Interviewer: The target is an NYN domain-containing protein from Mesorhizobium: MSRIVMYDQIGARKPVQSFVLDWKDGVPCTLRQIITERVLLEHDRLHASRNDAAIETLLYAPNTGPLKKTNPDQAVAAAIEAFSRNAFMVVVGGKQMMALDDVAVISARTDVVFIKLLRLKGG

The starting minibinder is: SEDEAYEAMIENLAEYLRKTGKNPQMAIAALGYLKHKNEELYKKFKAYLKAEIDGLGFNFDELEREMYEEAQ

In silico complex, binder last:
């Protein structure tokens, strides 16, 4: 187990730390698993808060309008669908993860970055 | 190496742009990521991707500004 850090990047702005968690070191994981774990972390943070309006999520119920609590399975399915629509990118150790079955090995030296792709008015 | 991974990412995004003519924001977001990892490679790849994006009829400078400002 290694302590790893997840980062959030909105558009082109500087990535900021979002979660610190224990991860099974040296074990291959898929992008699907990485997204799933991130959504569950957001779900747990949201459900632990007494003020839901102050909690921002990146992948939990993405681009669905006002933030709503959903069950974890629905939230994961929505995030997977949003990835397929290019609503966000995932970069692991400097490598862009392109498909849900892409594999990465994550350790304490590995950056996990979720990049929200903004809807551009000019494009 | 890490630098090789960055180069591969940038080239893949350039190829995607050349093939599809779509989603220049993906390339610009990747540049934003790279800016904080390796400024020297960032400057090199920005010049490259700007030429590709402008060449496809987009306005790189305007889109980049939107990607920094719309996040506020």

How does it sit?

Designer: Helix 2 lies across the target's strands, helix 1 meets the target loop around Gly94, and helix 4 reaches target Ala12, Arg13 and Leu120. Every structure and binding outcome here is computed, not measured.

Interviewer: Binder His36 touches target Lys14 and Pro15; binder Met67 touches target Gly11, Ala12 and Leu120. What follows from histidine 36 to tyrosine with methionine 67 to phenylalanine?

Designer: Predicted affinity falls sharply. Tyr36 keeps both neighbours, while Phe67 loses target Leu120. The bulkier rings may fit poorly, but neither replacement is isolated.

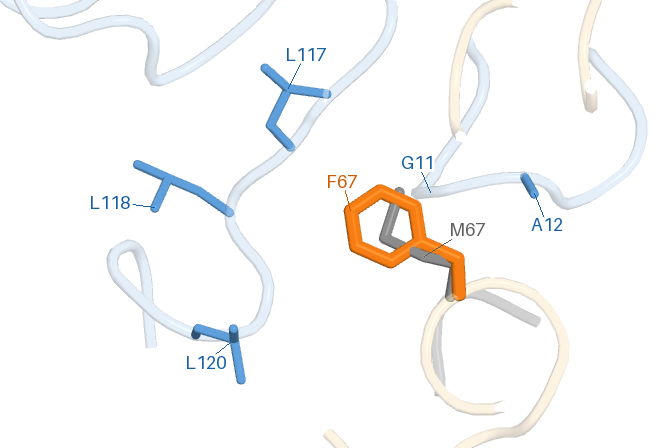
Methionine 67 to phenylalanine, old side chain gray and new orange, with target Gly11, Ala12 and Leu120 in blue. In every panel, a dashed line is a polar contact in that particular model; a bond that most other predictions lack is treated as absent in the text.

Interviewer: Binder Glu66 grazes target Lys121, and binder Gln72 meets target Arg13. Is glutamate 66 to aspartate with glutamine 72 to asparagine bad news?

Designer: No, predicted binding is about level. Asp66 forms a salt bridge with target Lys121 while Asn72 loses contact, possibly an even trade.

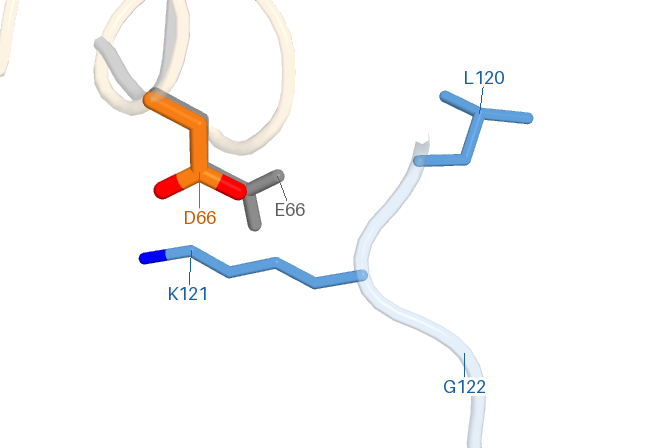
Glutamate 66 to aspartate, with target Leu120 and Lys121.

Interviewer: Binder Glu40, on helix 3, has no lasting target contact. Is binding gained or reduced with glutamate 40 to lysine?

Designer: Neither, in the prediction. Binder Tyr16 gains a hydrogen bond to target Asn86, but Lys40 stays unengaged, probably why reversing the charge matters little.

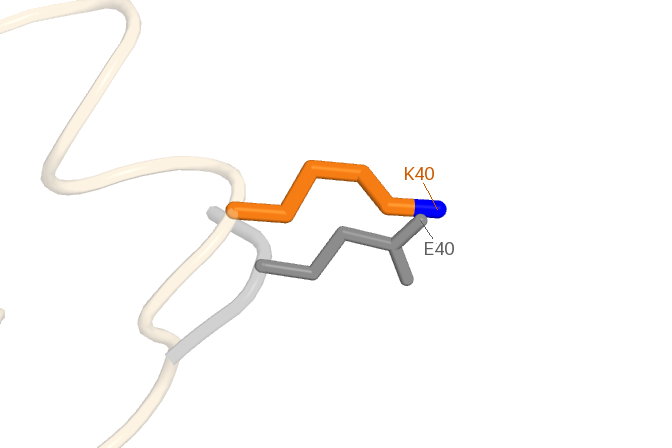
Glutamate 40 to lysine, with no target residue nearby.

Interviewer: Binder Ala29 hydrogen-bonds through its backbone to target Gln9; binder Tyr33 rests on target Val91, Gly94 and Val113. Should alanine 29 to valine with tyrosine 33 to asparagine improve things?

Designer: No, expect a steep decline, with no reliable bound arrangement. Asparagine probably covers the valines poorly, though crowding by Val29 could contribute.

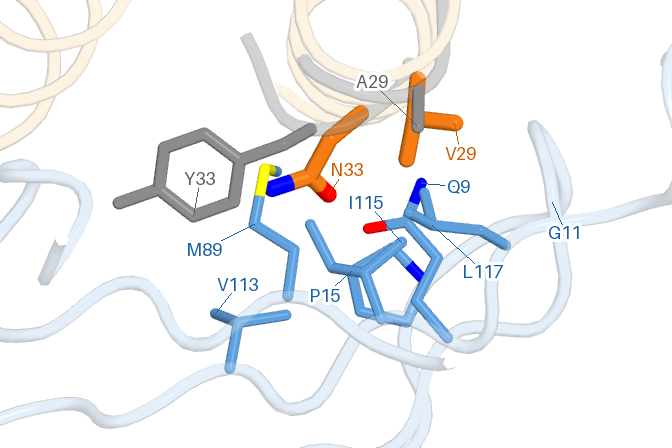
Alanine 29 to valine and tyrosine 33 to asparagine, with target Gln9 and Val113.

Interviewer: Binder Leu63 touches target Leu120; binder Tyr68 touches target Ala12 and Arg13. Verdict on leucine 63 to phenylalanine with tyrosine 68 to tryptophan?

Designer: Detrimental to predicted binding. Phe63 adds target Gly123, but Trp68 loses a backbone hydrogen bond to target Arg13. Extra bulk may suit this edge poorly.

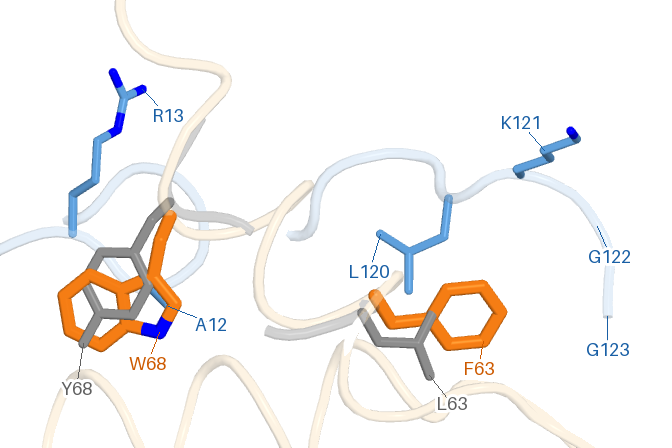
Leucine 63 to phenylalanine and tyrosine 68 to tryptophan, with target Arg13 and Leu120.

Interviewer: Binder Met9 lies against target Gln96. How would you classify methionine 9 to glutamine?

Designer: Strongly detrimental, as modelled, and the binder's placement becomes uncertain. Glutamine is similar in size but polar, suggesting that methionine's hydrophobicity supports the interface or the fold.

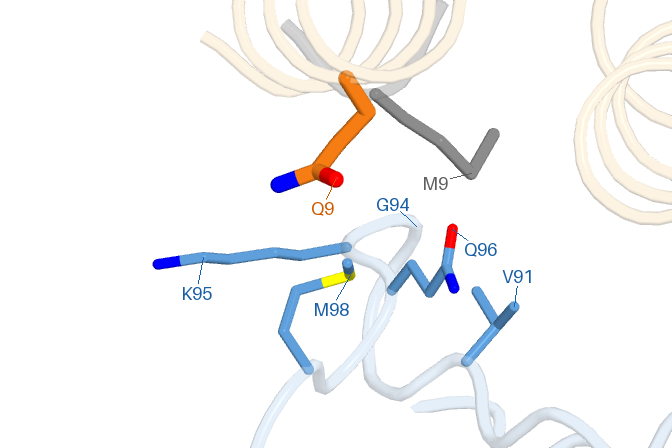
Methionine 9 to glutamine, with target Val91 and Gln96.

Interviewer: Besides covering two target valines, binder Tyr33 hydrogen-bonds to target Gly94's backbone. What does tyrosine 33 to valine do?

Designer: Predicted affinity drops steeply, and no convincing complex emerges. Hydrophobicity alone seems insufficient without the ring's reach and broad face.

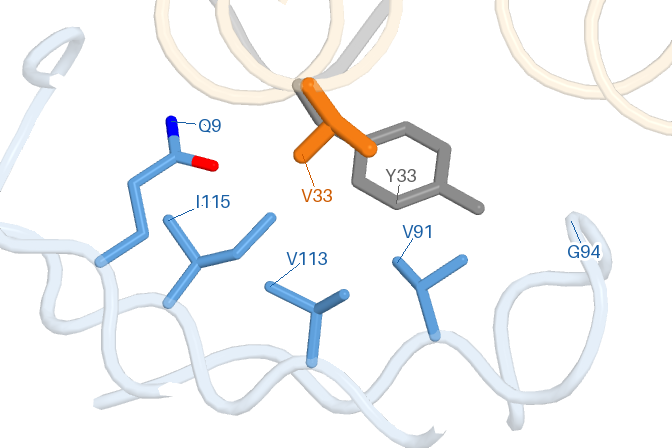
Tyrosine 33 to valine, with target Val91, Val113 and Ile115.

Interviewer: Back to binder Tyr68, against target Ala12 and Arg13. Is tyrosine 68 to asparagine bad news?

Designer: No, good news: predicted binding rises, and this design becomes the baseline. Asn68 keeps only target Ala12, and binder Ala71 loses target Ile10, so contacts don't explain the gain.

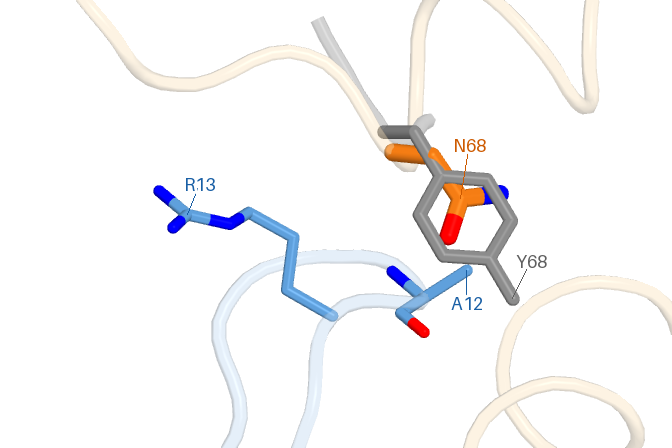
Tyrosine 68 to asparagine, with target Ala12 and Arg13.

Interviewer: Binder Tyr33 still covers target Val91, Gly94 and Val113. Is binding gained or reduced with tyrosine 33 to histidine?

Designer: Reduced, in the prediction. His33 retains only target Val113; a smaller, more polar ring apparently cannot span the patch.

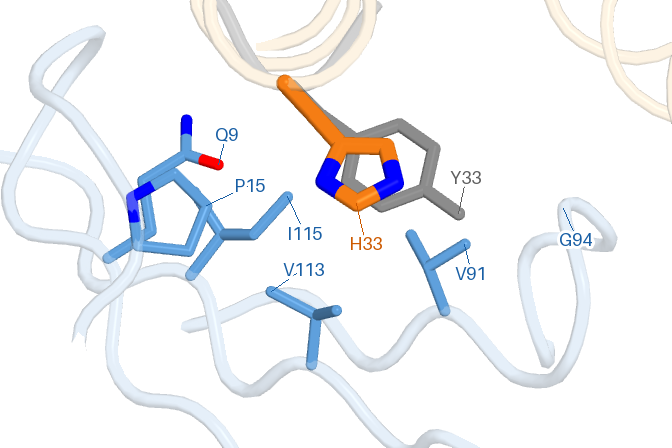
Tyrosine 33 to histidine, with target Val91, Gly94 and Val113.

Interviewer: Binder Ala29 bonds to target Gln9, while binder Glu66 now lacks a steady partner. Should alanine 29 to serine with glutamate 66 to lysine help?

Designer: No, expect a decline. Ser29 adds a hydrogen bond to target Gly11's backbone, Lys66 skims target Leu120, and binder Tyr33 loses target Gly94. Burying a hydroxyl, or placing positive charge near target Lys121, might be costly.

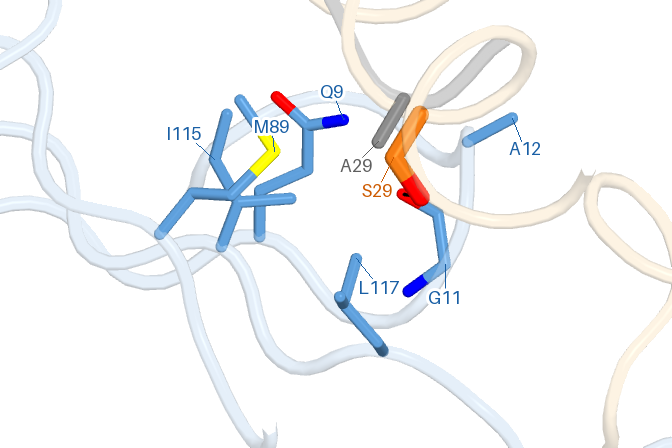
Alanine 29 to serine, with target Gln9 and Gly11.

Interviewer: Binder His36 meets target Lys14 and Pro15; binder Met67 meets target Gly11 and Ala12. Verdict on histidine 36 to aspartate with methionine 67 to leucine?

Designer: Severely detrimental, as computed, leaving no dependable placement. Losing histidine's ring against the loop is a plausible cause, though leucine may share the blame.

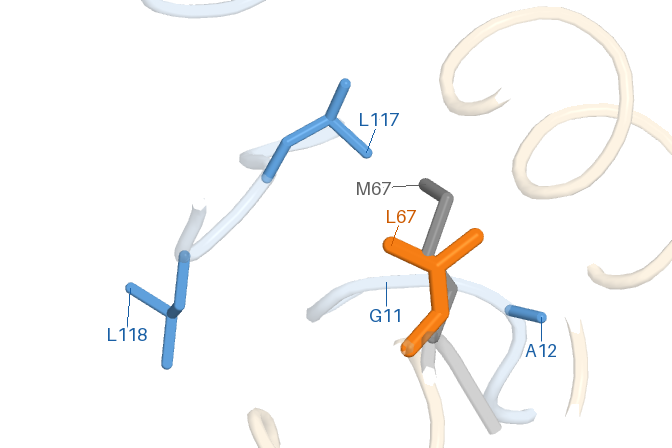
Methionine 67 to leucine, with target Gly11 and Ala12.

Interviewer: Binder Tyr6 touches target Gly94; binder Lys37 forms a salt bridge with target Asp111. Classify tyrosine 6 to histidine with lysine 37 to methionine.

Designer: Enhancing, by prediction, so both join the baseline. His6 keeps target Gly94, Met37 gives up the bridge, and binder Tyr33 trades target Gly94 for Ile115. Better hydrophobic seating may help, but neither replacement earns sole credit.

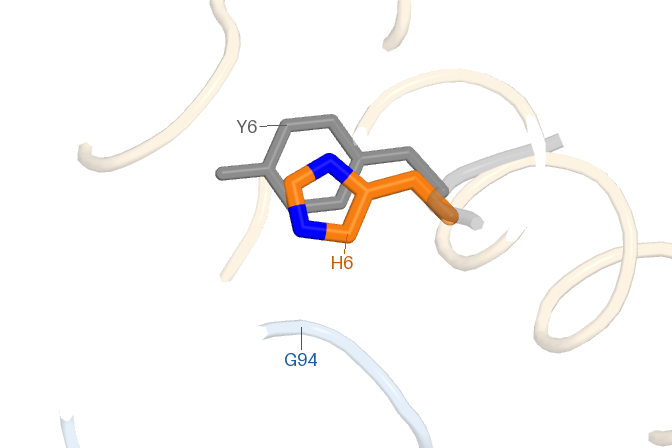
Tyrosine 6 to histidine, with target Gly94.

Interviewer: Binder Leu63 rests on target Leu120, which binder Glu66 brushes. What follows from leucine 63 to tyrosine with glutamate 66 to glutamine?

Designer: Predicted affinity holds roughly steady. Tyr63 adds target Gly123, and Gln66 bonds to target Lys121's backbone. This target tail may be too mobile to reward extra contacts.

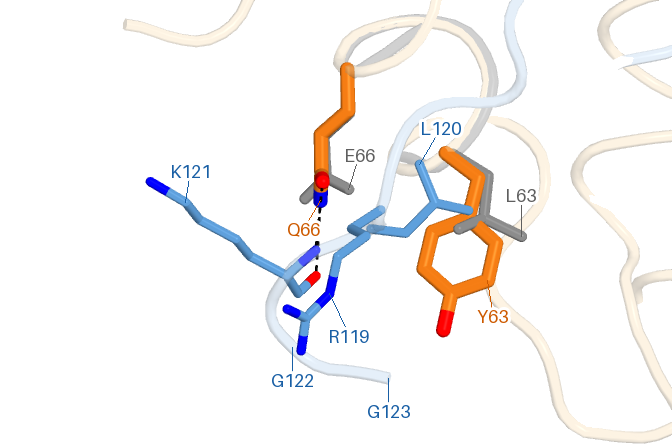
Leucine 63 to tyrosine and glutamate 66 to glutamine, with target Leu120, Lys121 and Gly123.

Interviewer: Binder Pro24 and Phe45 have no stable target contacts. Is proline 24 to arginine with phenylalanine 45 to tyrosine bad news?

Designer: No, predicted binding rises, and both enter the baseline. Neither engages the target, but binder Tyr16 gains target Met89 and Met98, and binder Ala5 gains target Gly94, while helix 4 sheds contacts. The helices may settle differently.

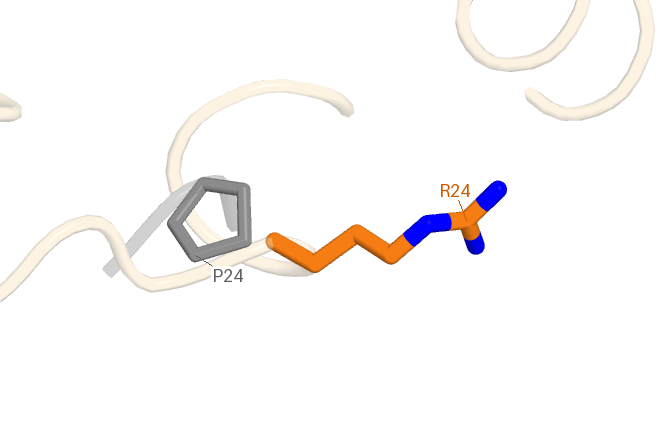
Proline 24 to arginine, with no target residue nearby.

Interviewer: Binder Tyr16 now lies on those methionines, and binder Met9 only grazes target Gln96. Is binding gained or reduced with methionine 9 to proline plus tyrosine 16 to leucine?

Designer: Greatly reduced, as modelled. Leu16 trades target Met98 for Gln96, and binder Ala5 and His6 leave target Gly94. Proline, lacking a backbone hydrogen-bond donor, may distort helix 1; losing the ring could also matter.

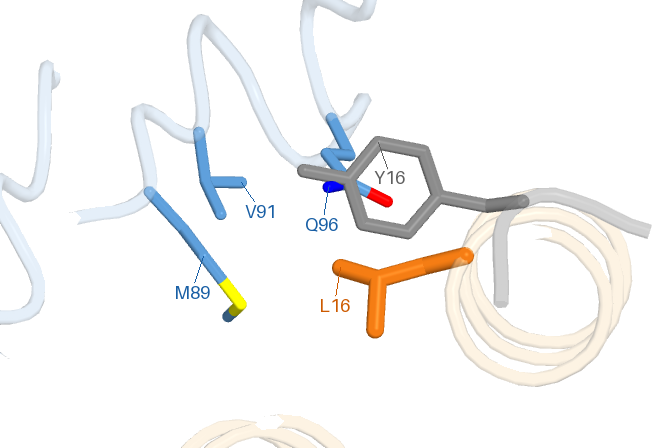
Tyrosine 16 to leucine, the old binder overlaid on the new pose, with target Met89 and Gln96.

Interviewer: Binder Glu2 skims target Gly93 and Gly94. Should glutamate 2 to serine improve the design?

Designer: No, expect no meaningful change. Ser2 has no steady partner and binder Ala5 loses target Lys95, suggesting this tip contributes little.

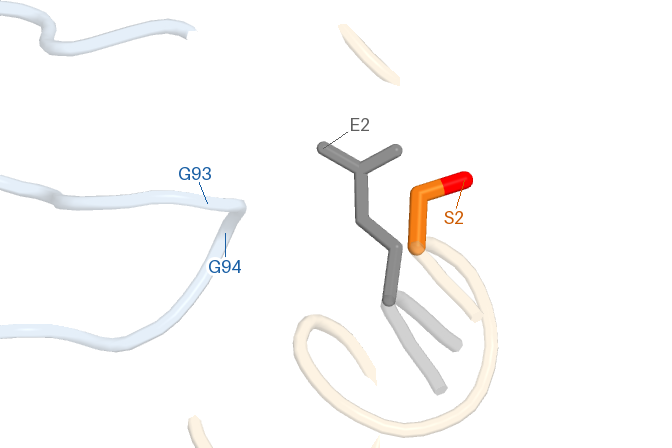
Glutamate 2 to serine, with target Gly93 and Gly94.

Interviewer: Binder His36 now hydrogen-bonds to the backbone of target Ala12, Arg13 and Lys14; binder Met37 brushes target Pro15 and Val113. Verdict on histidine 36 to glutamate with methionine 37 to tryptophan?

Designer: Highly detrimental to predicted binding. Trp37 presses against target Tyr7, Pro15 and Val113, but Glu36 loses those hydrogen bonds and helix 1's contacts shift. Charged glutamate cannot donate to backbone carbonyls, a likely cost, though tryptophan may also displace the binder.

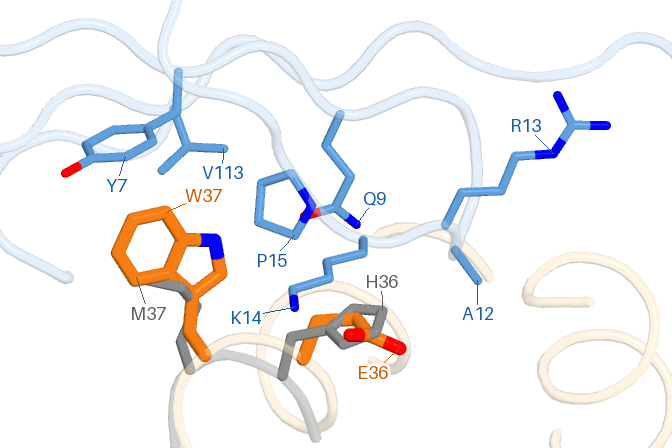
Histidine 36 to glutamate and methionine 37 to tryptophan, with target Tyr7, Lys14 and Pro15.

Interviewer: Binder Ala71 just reaches target Ala12 and Arg13. Classify alanine 71 to valine.

Designer: Neutral, by prediction. Val71 merely grazes target Ala12, probably too peripheral to matter.

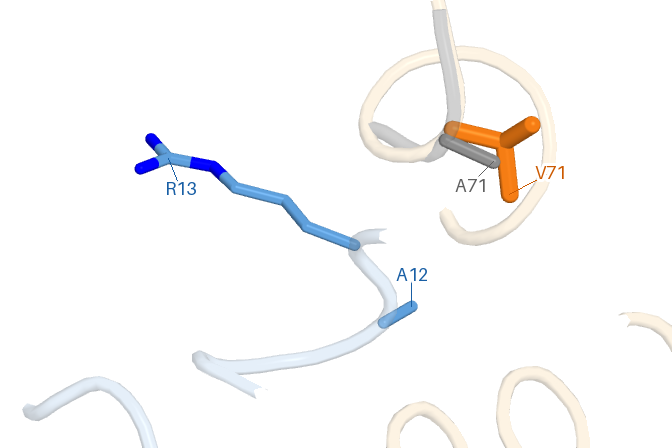
Alanine 71 to valine, with target Ala12 and Arg13.

Interviewer: Binder Met67 now rests on target Ala12 alone. What does methionine 67 to threonine do?

Designer: Predicted affinity stays about level. Thr67 hardly reaches that alanine, so methionine's contact seems dispensable in this baseline.

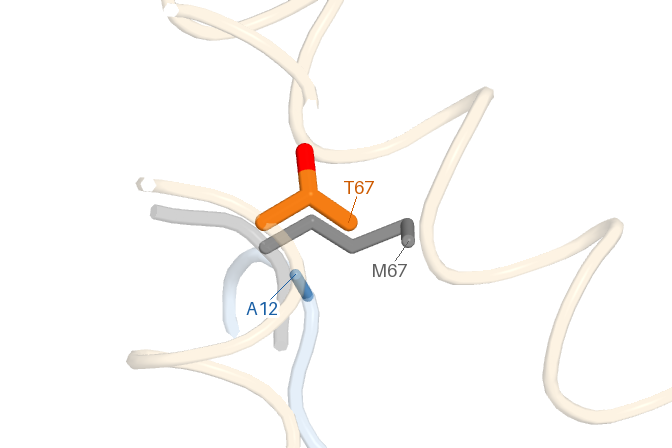
Methionine 67 to threonine, with target Ala12.

Interviewer: Which design is best overall?

Designer: The one combining tyrosine 6 to histidine, proline 24 to arginine, lysine 37 to methionine, phenylalanine 45 to tyrosine and tyrosine 68 to asparagine. Its predicted binding is far better than the start's, with a confidently modelled interface.

Its sequence is: SEDEAHEAMIENLAEYLRKTGKNRQMAIAALGYLKHMNEELYKKYKAYLKAEIDGLGFNFDELEREMNEEAQ

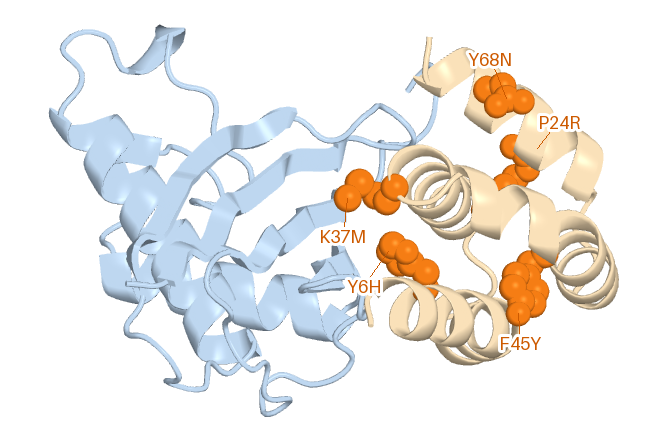
The final complex, target pale blue and binder pale orange, with changed side chains as orange spheres.

Interviewer: What does this target want from a binder?

Designer: The predictions favor tyrosine at binder position 33, spanning target Val91, Val113 and Ile115, and methionine over polar glutamine at binder position 9. Paired replacements also suggest keeping a small Ala29 beside target Gln9, a hydrogen-bonding His36 against the target loop from Ala12 to Pro15, and an aromatic Tyr16 over target Met89 and Met98. Binder Met26, never varied, adds hydrophobic contact with target Met89 and Leu117.

They favor asparagine over tyrosine at binder position 68 and retaining His6 with Met37 and Arg24 with Tyr45, while extra contacts with the target's tail bring no evident gain. On the binder, they argue against shrinking Tyr33 and, less conclusively, against acidic residues at position 36 or proline within helix 1.